Scientist: The target is a bacterial YdhG-like domain-containing protein: MKRRTTGTRRKATSAKANKPKTHDDYLAAVAEDKRAALQKLRQAIKSAAPKAEECVSYQVPTFRLNGRFLVAYGAATNHCAFYPGSTVKALKDELKGYDTGNGTIRFPASKPLPTGLVRKLVRLRIEETG

The starting nanobody, numbered sequentially along its chain, is: QVQLQESGGGLVQPGGSLRLSCAASGSSISLYSMGWYRQAPGKQRELVAAIFDIGFIVYADSVKGRFTISRDNAKNTVYLQMNSLKPEDTAVYYCTAIPLRGTTQYWGQGTQVTVSS

Predicted starting complex, target first:
């Protein structure tokens, strides 16, 4: 099934007016199974980084901590994605069996990432950004 | 303030390739998440690709597998390799930057890509 980002295209003012402005806006536009899996991911991130702020950058739901980019997530046509960055390499042994590459962990909506794994990746990301 | 200048646009036949470059000045691109948007005539700007400071990349579904974004921090330049071009890829392509701290999005002036036989 082809995933669709929320919002409509807009004239060049700052590349945002009709695009999702919040994580809720983004998630409302994804298929129900992906939405459930991504809400679980979102909550796991928030539990590990309760002071992180939600925002949307390049139409991707992101978290910032102390004003700096922390992690992101999203829905693709055939899977969900978590974007914890370089911590993917740091935990490569624990990520054996997962579909990873370029700072990304891909997972099907039917197999959400375990909360403990997400929290560990987020905590390492927090340590990286100081 | 970062300033962005795109180059590499032009006329190309369907199935052809182009490589766009975005030279940045005034600041290091290592301090930004970088992206490409495009705007076709009569349409709103749409995201094409973005490369975040931590290295992960997102693509619009319409360009996945055909376009590749990359960055060279030493040359302070971002690239968009466009392969298997289609007439619907015809647009002005804009380089853009969002700083790691803050939310202001900076834009280049754009470069025209025309895919036509």
């Amino acid at each position: 099934m082809k995933r669709r980002t929320t919002g409509t295209r807009r004239k060049a003012t700052s590349a945002k007016a009709n695009k999702p402005k919040t994580h809720d806006d983004y998630l409302a536009a994804v298929a129900e199974d992906k939405r459930a899996a991504l809400q679980k991911l979102r909550q796991a991130i928030k539990s590990a980084a309760p002071k992180a702020e939600e925002c949307v950058s390049y139409q991707v739901p992101t978290f910032r901590l102390n004003g700096r980019f922390l992690v992101a997530y999203g829905a693709a046509t055939n899977h969900c994605a978590f974007y914890p960055g370089s911590t993917v390499k740091a935990l490569k042994d624990e990520l054996k069996g997962y579909d990873t590459g370029n700072g990304t962990i891909r997972f099907p909506a039917s197999k959400p990432l375990p909360t403990g794994l997400v929290r560990k990746l987020v905590r390492l990301r927090i340590e990286e950004t100081g | 303030q970062v300033q962005l200048q795109e180059s590499g646009g032009g006329l190309v036949q369907p199935g052809g390739s182009l490589r766009l470059s975005c030279a940045a000045s005034g600041s290091s691109i290592s301090l930004y998440s970088m992206g490409w948007y495009r705007q076709a005539p009569g349409k709103q700007r749409e995201l094409v690709a973005a490369i975040f400071d931590i290295g992960f990349i997102v693509y619009a579904d319409s360009v996945k597998g055909r376009f590749t974004i990359s960055r060279d921090n030493a040359k302070n330049t971002v690239y968009l390799q466009m392969n298997s071009l289609k007439p619907e890829d015809t647009a002005v392509y804009y380089c853009t930057a969002i700083p790691l701290r803050g939310t202001t999005q900076y834009w280049g002036q754009g470069t025209q890509v025309t895919v036509s036989s």

Colleague: All structures and outcomes here are computed predictions, untested by experiment.

Scientist: What happens if the binder takes isoleucine 54 to leucine in CDR2, with arginine 101 to proline and glutamine 105 to leucine in CDR3?

Colleague: Ile54 rests against target Phe69 and Gly85, Arg101 hydrogen-bonds to target Asn66's backbone, and Gln105 grazes target Tyr58. Predicted binding is reduced, so the starting design remains the current lead. Leu54 meets target Phe69, Leu70 and Arg125, while Pro101 and Leu105 contact target Gly67 and Tyr58, respectively. These contacts may not repay the lost hydrogen bonds, including one from binder Ile98 to target Tyr58.

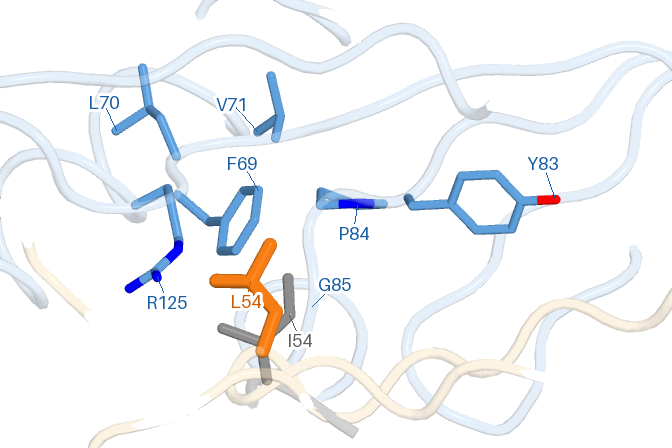
Isoleucine 54 to leucine, with the old side chain gray, the new one orange, and target residues including Phe69, Leu70 and Arg125 blue. Only one of the repeated predictions is pictured each time, with dashes for its possible hydrogen bonds; the description keeps to bonds found in a majority of the models.

Scientist: What about serine 33 to arginine in CDR1 and phenylalanine 52 to arginine in CDR2?

Colleague: Ser33 has a backbone hydrogen bond with target Tyr58, and Phe52 lies against target Ser57, Tyr58, Val60 and Phe69. Predicted affinity decreases sharply. No reliable pose emerges, but two long cations probably suit this largely hydrophobic patch poorly.

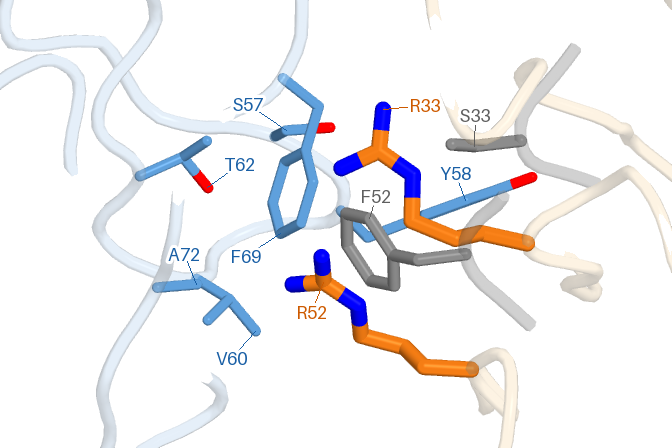
Serine 33 to arginine and phenylalanine 52 to arginine, with target Tyr58, Val60 and Phe69.

Scientist: And aspartate 53 to threonine and glycine 55 to glutamate in CDR2, plus threonine 96 to isoleucine in CDR3?

Colleague: Asp53 brushes target Arg68, Phe69 and Arg125, and Gly55 skims target Asn102. Thr96 contacts target Tyr58, including through a backbone hydrogen bond. This candidate's predicted binding is reduced. Glu55 reaches target Ser86 and Gly103, but Thr53 has no stable contact and Ile96 keeps only the packing. Losing that bond, or an acid near the target's arginines, may be responsible.

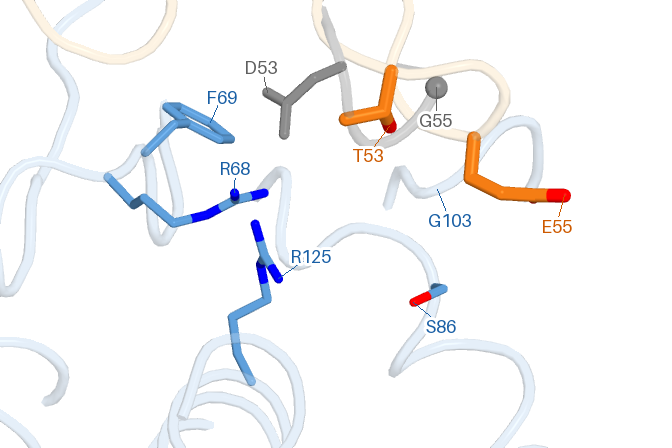
Glycine 55 to glutamate and aspartate 53 to threonine, with target Arg68, Ser86 and Gly103.

Scientist: How about serine 30 to arginine in CDR1 and phenylalanine 56 to glutamine in CDR2?

Colleague: Ser30 has no consistent partner, while Phe56 sits against target Phe69, Ala72 and Tyr83. Predicted binding is improved, and this becomes the current lead. In a shifted pose, Gln56 still contacts target Phe69 and Tyr83 and hydrogen-bonds to the target backbone at Gly85 and Gly103. Binder Asp53 also bonds to target Phe69's backbone. Arg30 finds no steady partner, so the new amide is the likelier contributor, though it is not tested alone.

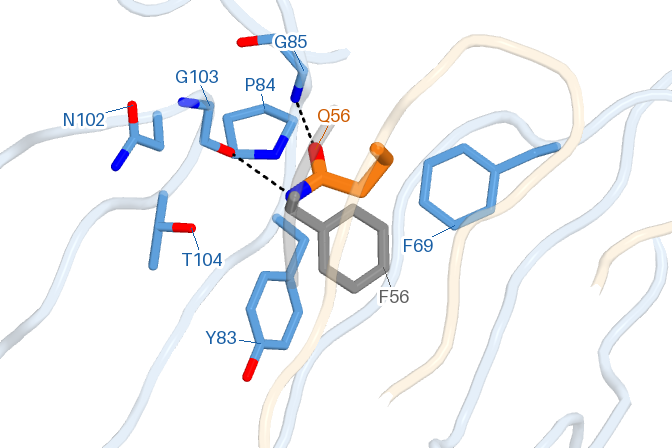
Phenylalanine 56 to glutamine, with target Phe69, Tyr83, Gly85 and Gly103.

Scientist: From there, what do alanine 50 to isoleucine in CDR2 and glycine 102 to arginine in CDR3 do?

Colleague: Ala50 touches target Tyr58, and Gly102 has a backbone hydrogen bond with target Arg64. Predicted binding is greatly reduced. Ile50 still meets the tyrosine, but binder Leu47 and Phe52 lose it, and Arg102 makes no lasting contact. Crowding around the ring or repulsion from target Arg64 could explain this.

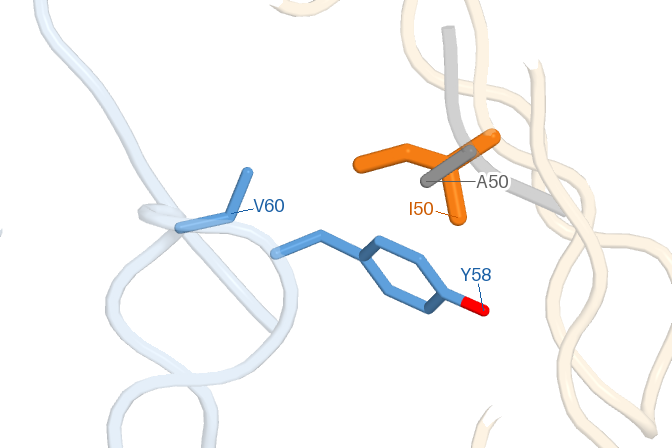
Alanine 50 to isoleucine, with target Tyr58 and Val60.

Scientist: What of aspartate 53 to serine, arginine 101 to lysine and glycine 102 to tyrosine?

Colleague: In the current lead, Asp53 forms a salt bridge with target Arg68 and bonds to target Phe69's backbone. Arg101 leans on target Gly67, and Gly102 bonds to target Arg64. Predicted affinity decreases steeply. The binder cannot be placed reliably, so the missing carboxylate and the bulk replacing glycine are only suspects.

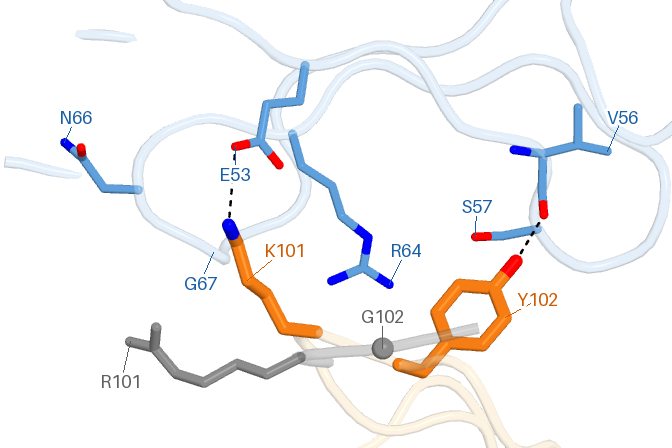
Arginine 101 to lysine and glycine 102 to tyrosine, with target Arg64, Asn66 and Gly67.

Scientist: And serine 33 to lysine, isoleucine 57 to phenylalanine in CDR2, and threonine 96 to tyrosine?

Colleague: Ser33 and Thr96 both have backbone hydrogen bonds with target Tyr58, while Ile57 grazes target Tyr83. Predicted binding is strongly reduced. The pose is uncertain, but larger side chains at 33 and 96 may leave target Tyr58 too little room.

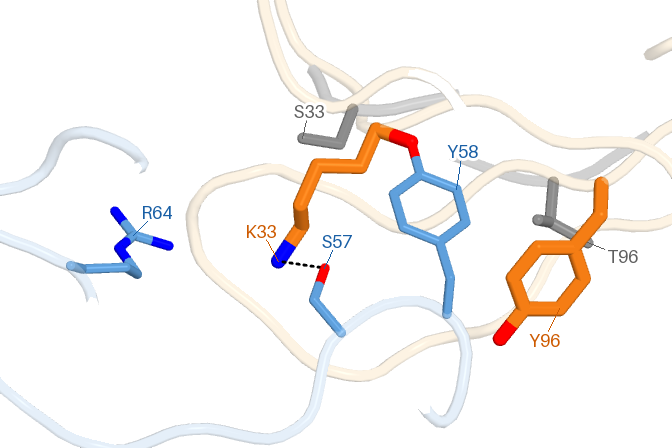
Serine 33 to lysine and threonine 96 to tyrosine, with target Ser57, Tyr58 and Arg64.

Scientist: Suppose serine 33 to arginine comes with phenylalanine 52 to serine?

Colleague: Ser33 bonds to target Tyr58, and Phe52 now covers target Ser57, Tyr58 and Phe69. There is a large decrease in predicted affinity, with no dependable pose. Serine probably cannot replace the ring's packing, and a cation at 33 may be repelled by target Arg64.

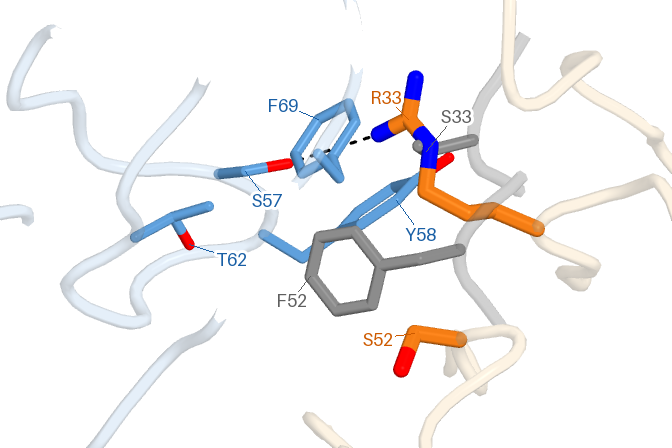
Serine 33 to arginine and phenylalanine 52 to serine, with target Ser57, Tyr58 and Phe69.

Scientist: How does isoleucine 57 to phenylalanine fare alongside leucine 100 to lysine in CDR3?

Colleague: Ile57 lightly contacts target Tyr83, and Leu100 has a backbone hydrogen bond with target Arg64. Predicted binding is reduced. Phe57 gains target Asn102 and Thr104, while Lys100 keeps the bond but brings positive charge near target Arg68. That repulsion, with lost CDR2 contacts to target Phe69 and Tyr83, may outweigh the gains.

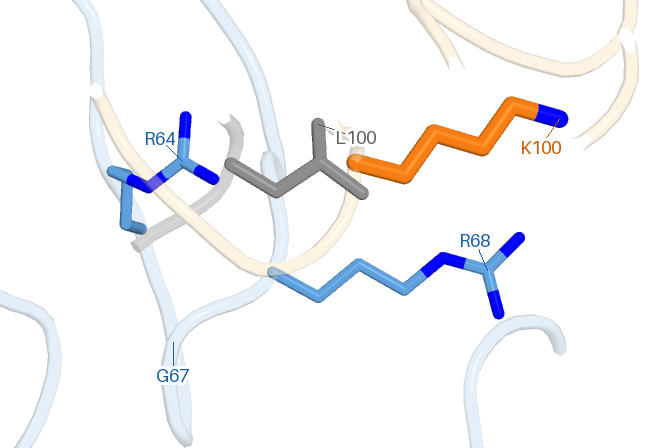
Leucine 100 to lysine, with target Arg64, Gly67 and Arg68.

Scientist: What about serine 33 to glutamate with isoleucine 54 to serine?

Colleague: Ser33 has just its backbone bond with target Tyr58, and Ile54 rests on target Phe69. Predicted affinity increases, and both mutations join the current lead. Glu33 keeps that bond, lies against the tyrosine, hydrogen-bonds to target Ser57 and forms a salt bridge with target Arg64. Ser54 still reaches target Phe69. Charge pairing is the likely benefit, consistent with the lysine and arginine candidates at 33, although Ser54 may contribute.

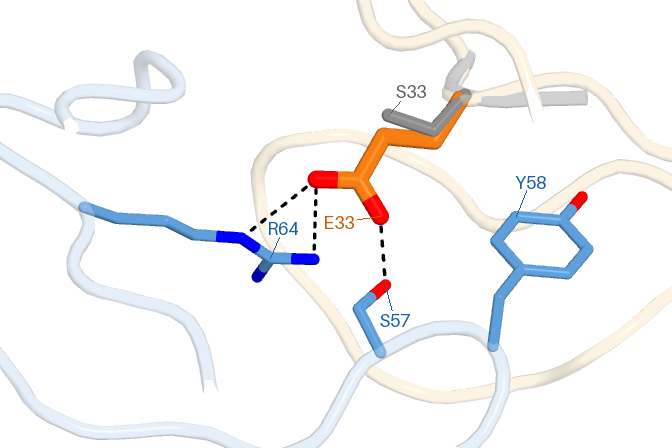
Serine 33 to glutamate, with target Ser57, Tyr58 and Arg64.

Scientist: Then aspartate 53 to asparagine and serine 54 to histidine?

Colleague: Asp53 pairs with target Arg68 and bonds to the backbone of target Phe69, which Ser54 also touches. Predicted binding is much reduced. His54 hydrogen-bonds to target Arg125, but Asn53 merely brushes target Phe69. A neutral amide cannot keep the salt bridge, which plausibly costs more than the new bond provides.

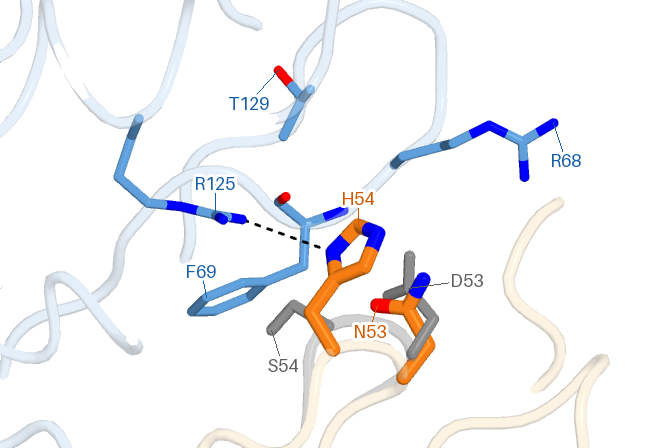
Aspartate 53 to asparagine and serine 54 to histidine, with target Arg68, Phe69 and Arg125.

Scientist: What follows from methionine 34 to glutamine in CDR1 and phenylalanine 52 to leucine?

Colleague: Met34 hardly contacts target Tyr58, and Phe52 sits against target Phe69. Predicted affinity decreases substantially. The pose moves, with Leu52 meeting target Tyr58 instead and Gln34 still marginal. Binder Asp53 and Gln56 lose bonds to the target backbone, suggesting that the aromatic ring helps position CDR2.

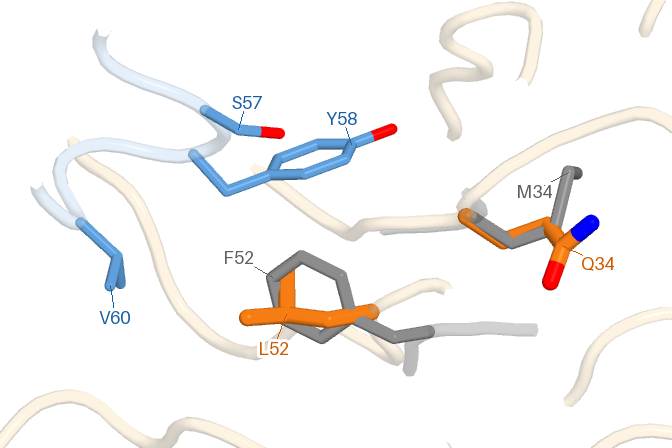
Phenylalanine 52 to leucine and methionine 34 to glutamine, with target Ser57, Tyr58 and Val60 and the old binder overlaid on the new pose.

Scientist: And glutamate 33 to aspartate, isoleucine 57 to alanine and, also in CDR2, valine 58 to threonine?

Colleague: Glu33 engages target Ser57, Tyr58 and Arg64. Binder Ile57 skims target Tyr83, and binder Val58 contacts target Val60 and Tyr83. Predicted binding is improved, making this the current lead. All three replacements keep the same partners. Elsewhere, binder Arg30, Leu47 and Phe52 gain target Arg68, Gln59 and Val60, respectively, while binder Gln56, Arg101 and Gly102 lose hydrogen bonds. The shorter acid may seat the loops better, but the contacts give no clear explanation.

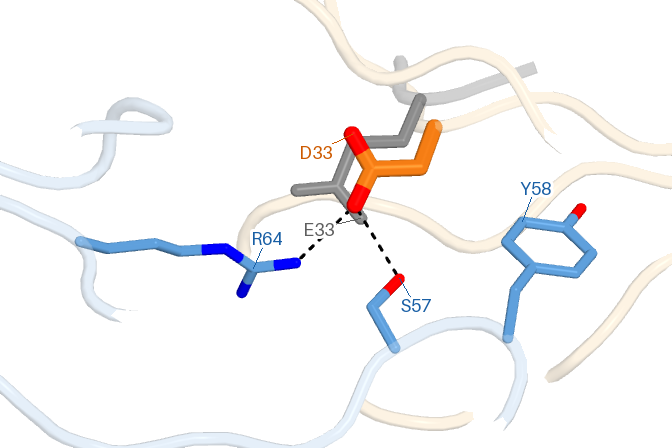
Glutamate 33 to aspartate, with target Ser57, Tyr58 and Arg64.

Scientist: How about glycine 35 to arginine in CDR1 and serine 54 to tyrosine?

Colleague: Gly35 has a backbone hydrogen bond with target Tyr58, and Ser54 touches target Phe69. Predicted binding is severely reduced. No trustworthy pose results, perhaps because large side chains crowd sites that small ones fit.

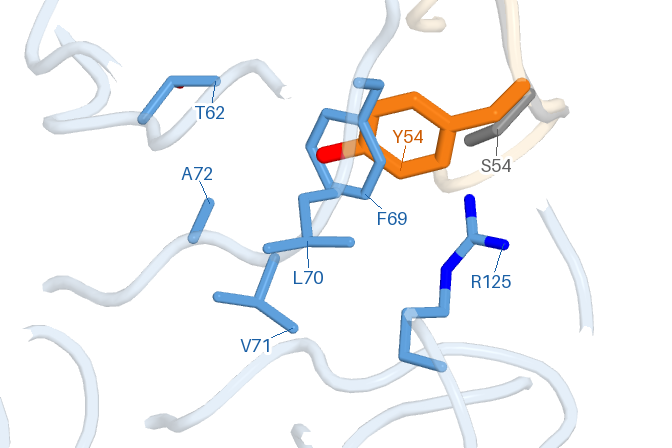
Serine 54 to tyrosine, overlaid on the earlier pose, with target Phe69, Leu70 and Arg125.

Scientist: What do aspartate 33 to proline and leucine 100 to isoleucine do?

Colleague: Asp33 holds target Ser57, Tyr58 and Arg64, while Leu100 bonds to target Arg64 through the backbone and rests on target Arg68. Predicted affinity decreases greatly. Pro33 retains only target Tyr58, and Ile100 just grazes target Arg64 and Gly67. Losing the acid's salt bridge and hydrogen bond is a likely cause.

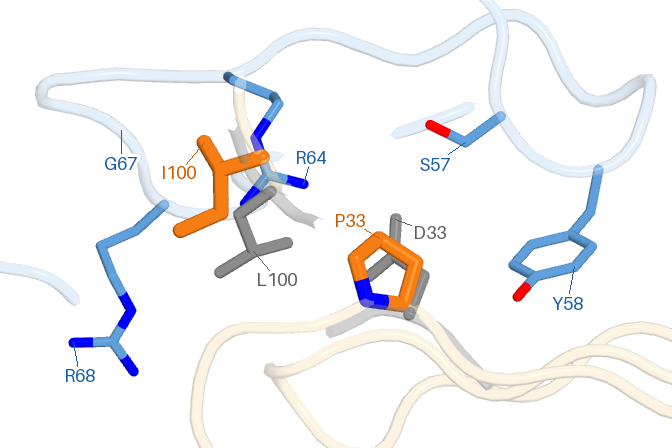
Aspartate 33 to proline and leucine 100 to isoleucine, with target Ser57, Tyr58 and Arg64.

Scientist: And leucine 31 to isoleucine in CDR1 with leucine 100 to valine?

Colleague: Leu31 has no regular partner, and Leu100 contacts target Arg64 and Arg68. Predicted binding is essentially unchanged, so the current lead stays. Ile31 brushes target Arg68, and Val100 trades its bond with target Arg64 for packing, while binder Asp53 gains a salt bridge to that arginine. Position 100 apparently tolerates a beta-branched residue, which points toward proline as the previous candidate's main problem.

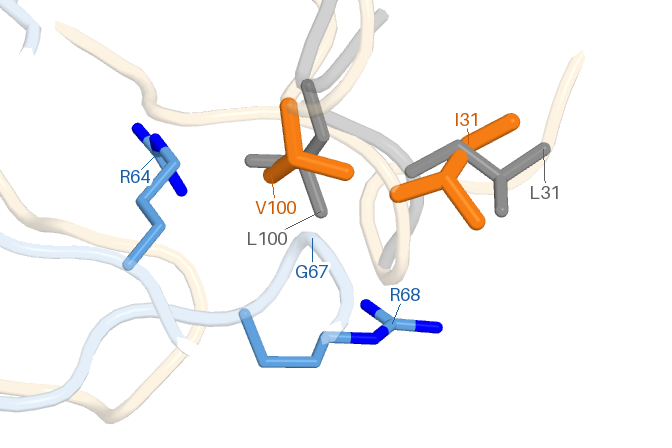
Leucine 100 to valine and leucine 31 to isoleucine, with target Arg64, Gly67 and Arg68.

Scientist: What about glycine 35 to asparagine with isoleucine 98 to tyrosine in CDR3?

Colleague: Both original residues meet target Tyr58, Gly35 through a backbone hydrogen bond and Ile98 through packing. Predicted binding is heavily reduced. The placement is unresolved, though added bulk may obstruct the space that the target's tyrosine occupies.

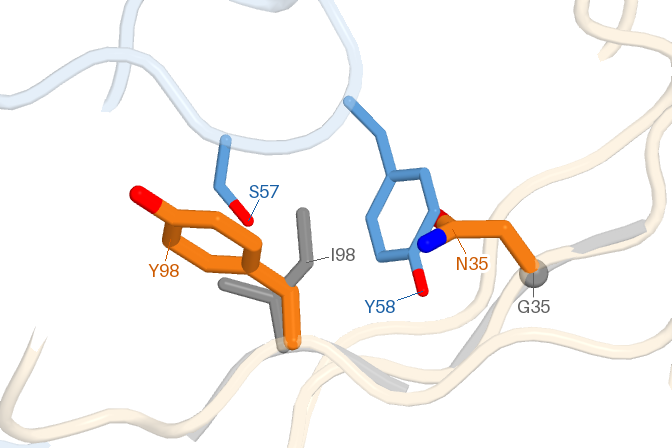
Isoleucine 98 to tyrosine and glycine 35 to asparagine, overlaid on the earlier pose, with target Ser57 and Tyr58.

Scientist: Which candidate is best overall?

Colleague: The current lead, which differs from the start by Arg30, Asp33, Ser54, Gln56, Ala57 and Thr58. Its predicted binding is greatly improved, and its interface is modelled confidently. Its sequence is: QVQLQESGGGLVQPGGSLRLSCAASGSSIRLYDMGWYRQAPGKQRELVAAIFDSGQATYADSVKGRFTISRDNAKNTVYLQMNSLKPEDTAVYYCTAIPLRGTTQYWGQGTQVTVSS

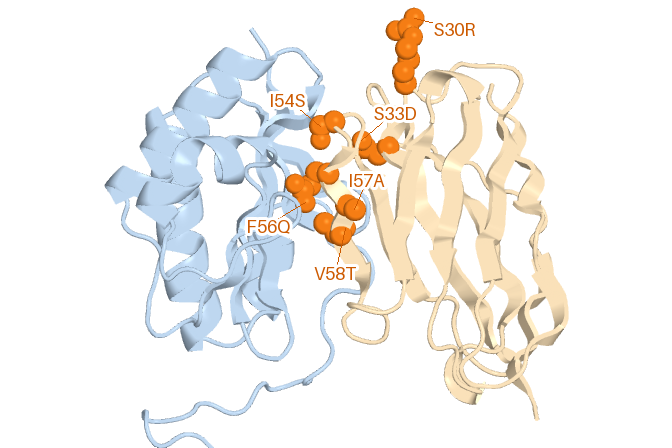
The final complex, with the target pale blue, the binder pale orange and side chains that differ from the start as orange spheres.

Scientist: So what does this target want from a binder?

Colleague: Every candidate combines mutations, so individual preferences are inferred. The predictions favor a snug pocket for target Tyr58, lined by binder Ala50, Ile98 and framework Tyr37 and Leu47, with backbone hydrogen bonds involving binder positions 33, 35, 96 and 97. They favor acids at binder 33 and 53 to pair with target Arg64 and Arg68. Across target Val60, Phe69 and Tyr83, they favor an aromatic ring at binder 52, a small residue at 54, a glutamine that both packs and hydrogen-bonds at 56, and a compact threonine or valine at 58. Leucine or valine serves at binder 100.

They disfavor positive charge at binder 33, 100 or 102, near the target's arginines, as well as removing either acid or the ring at 52. They also argue against added bulk at binder 35, 50, 96 and 98, where target Tyr58 appears to need the room.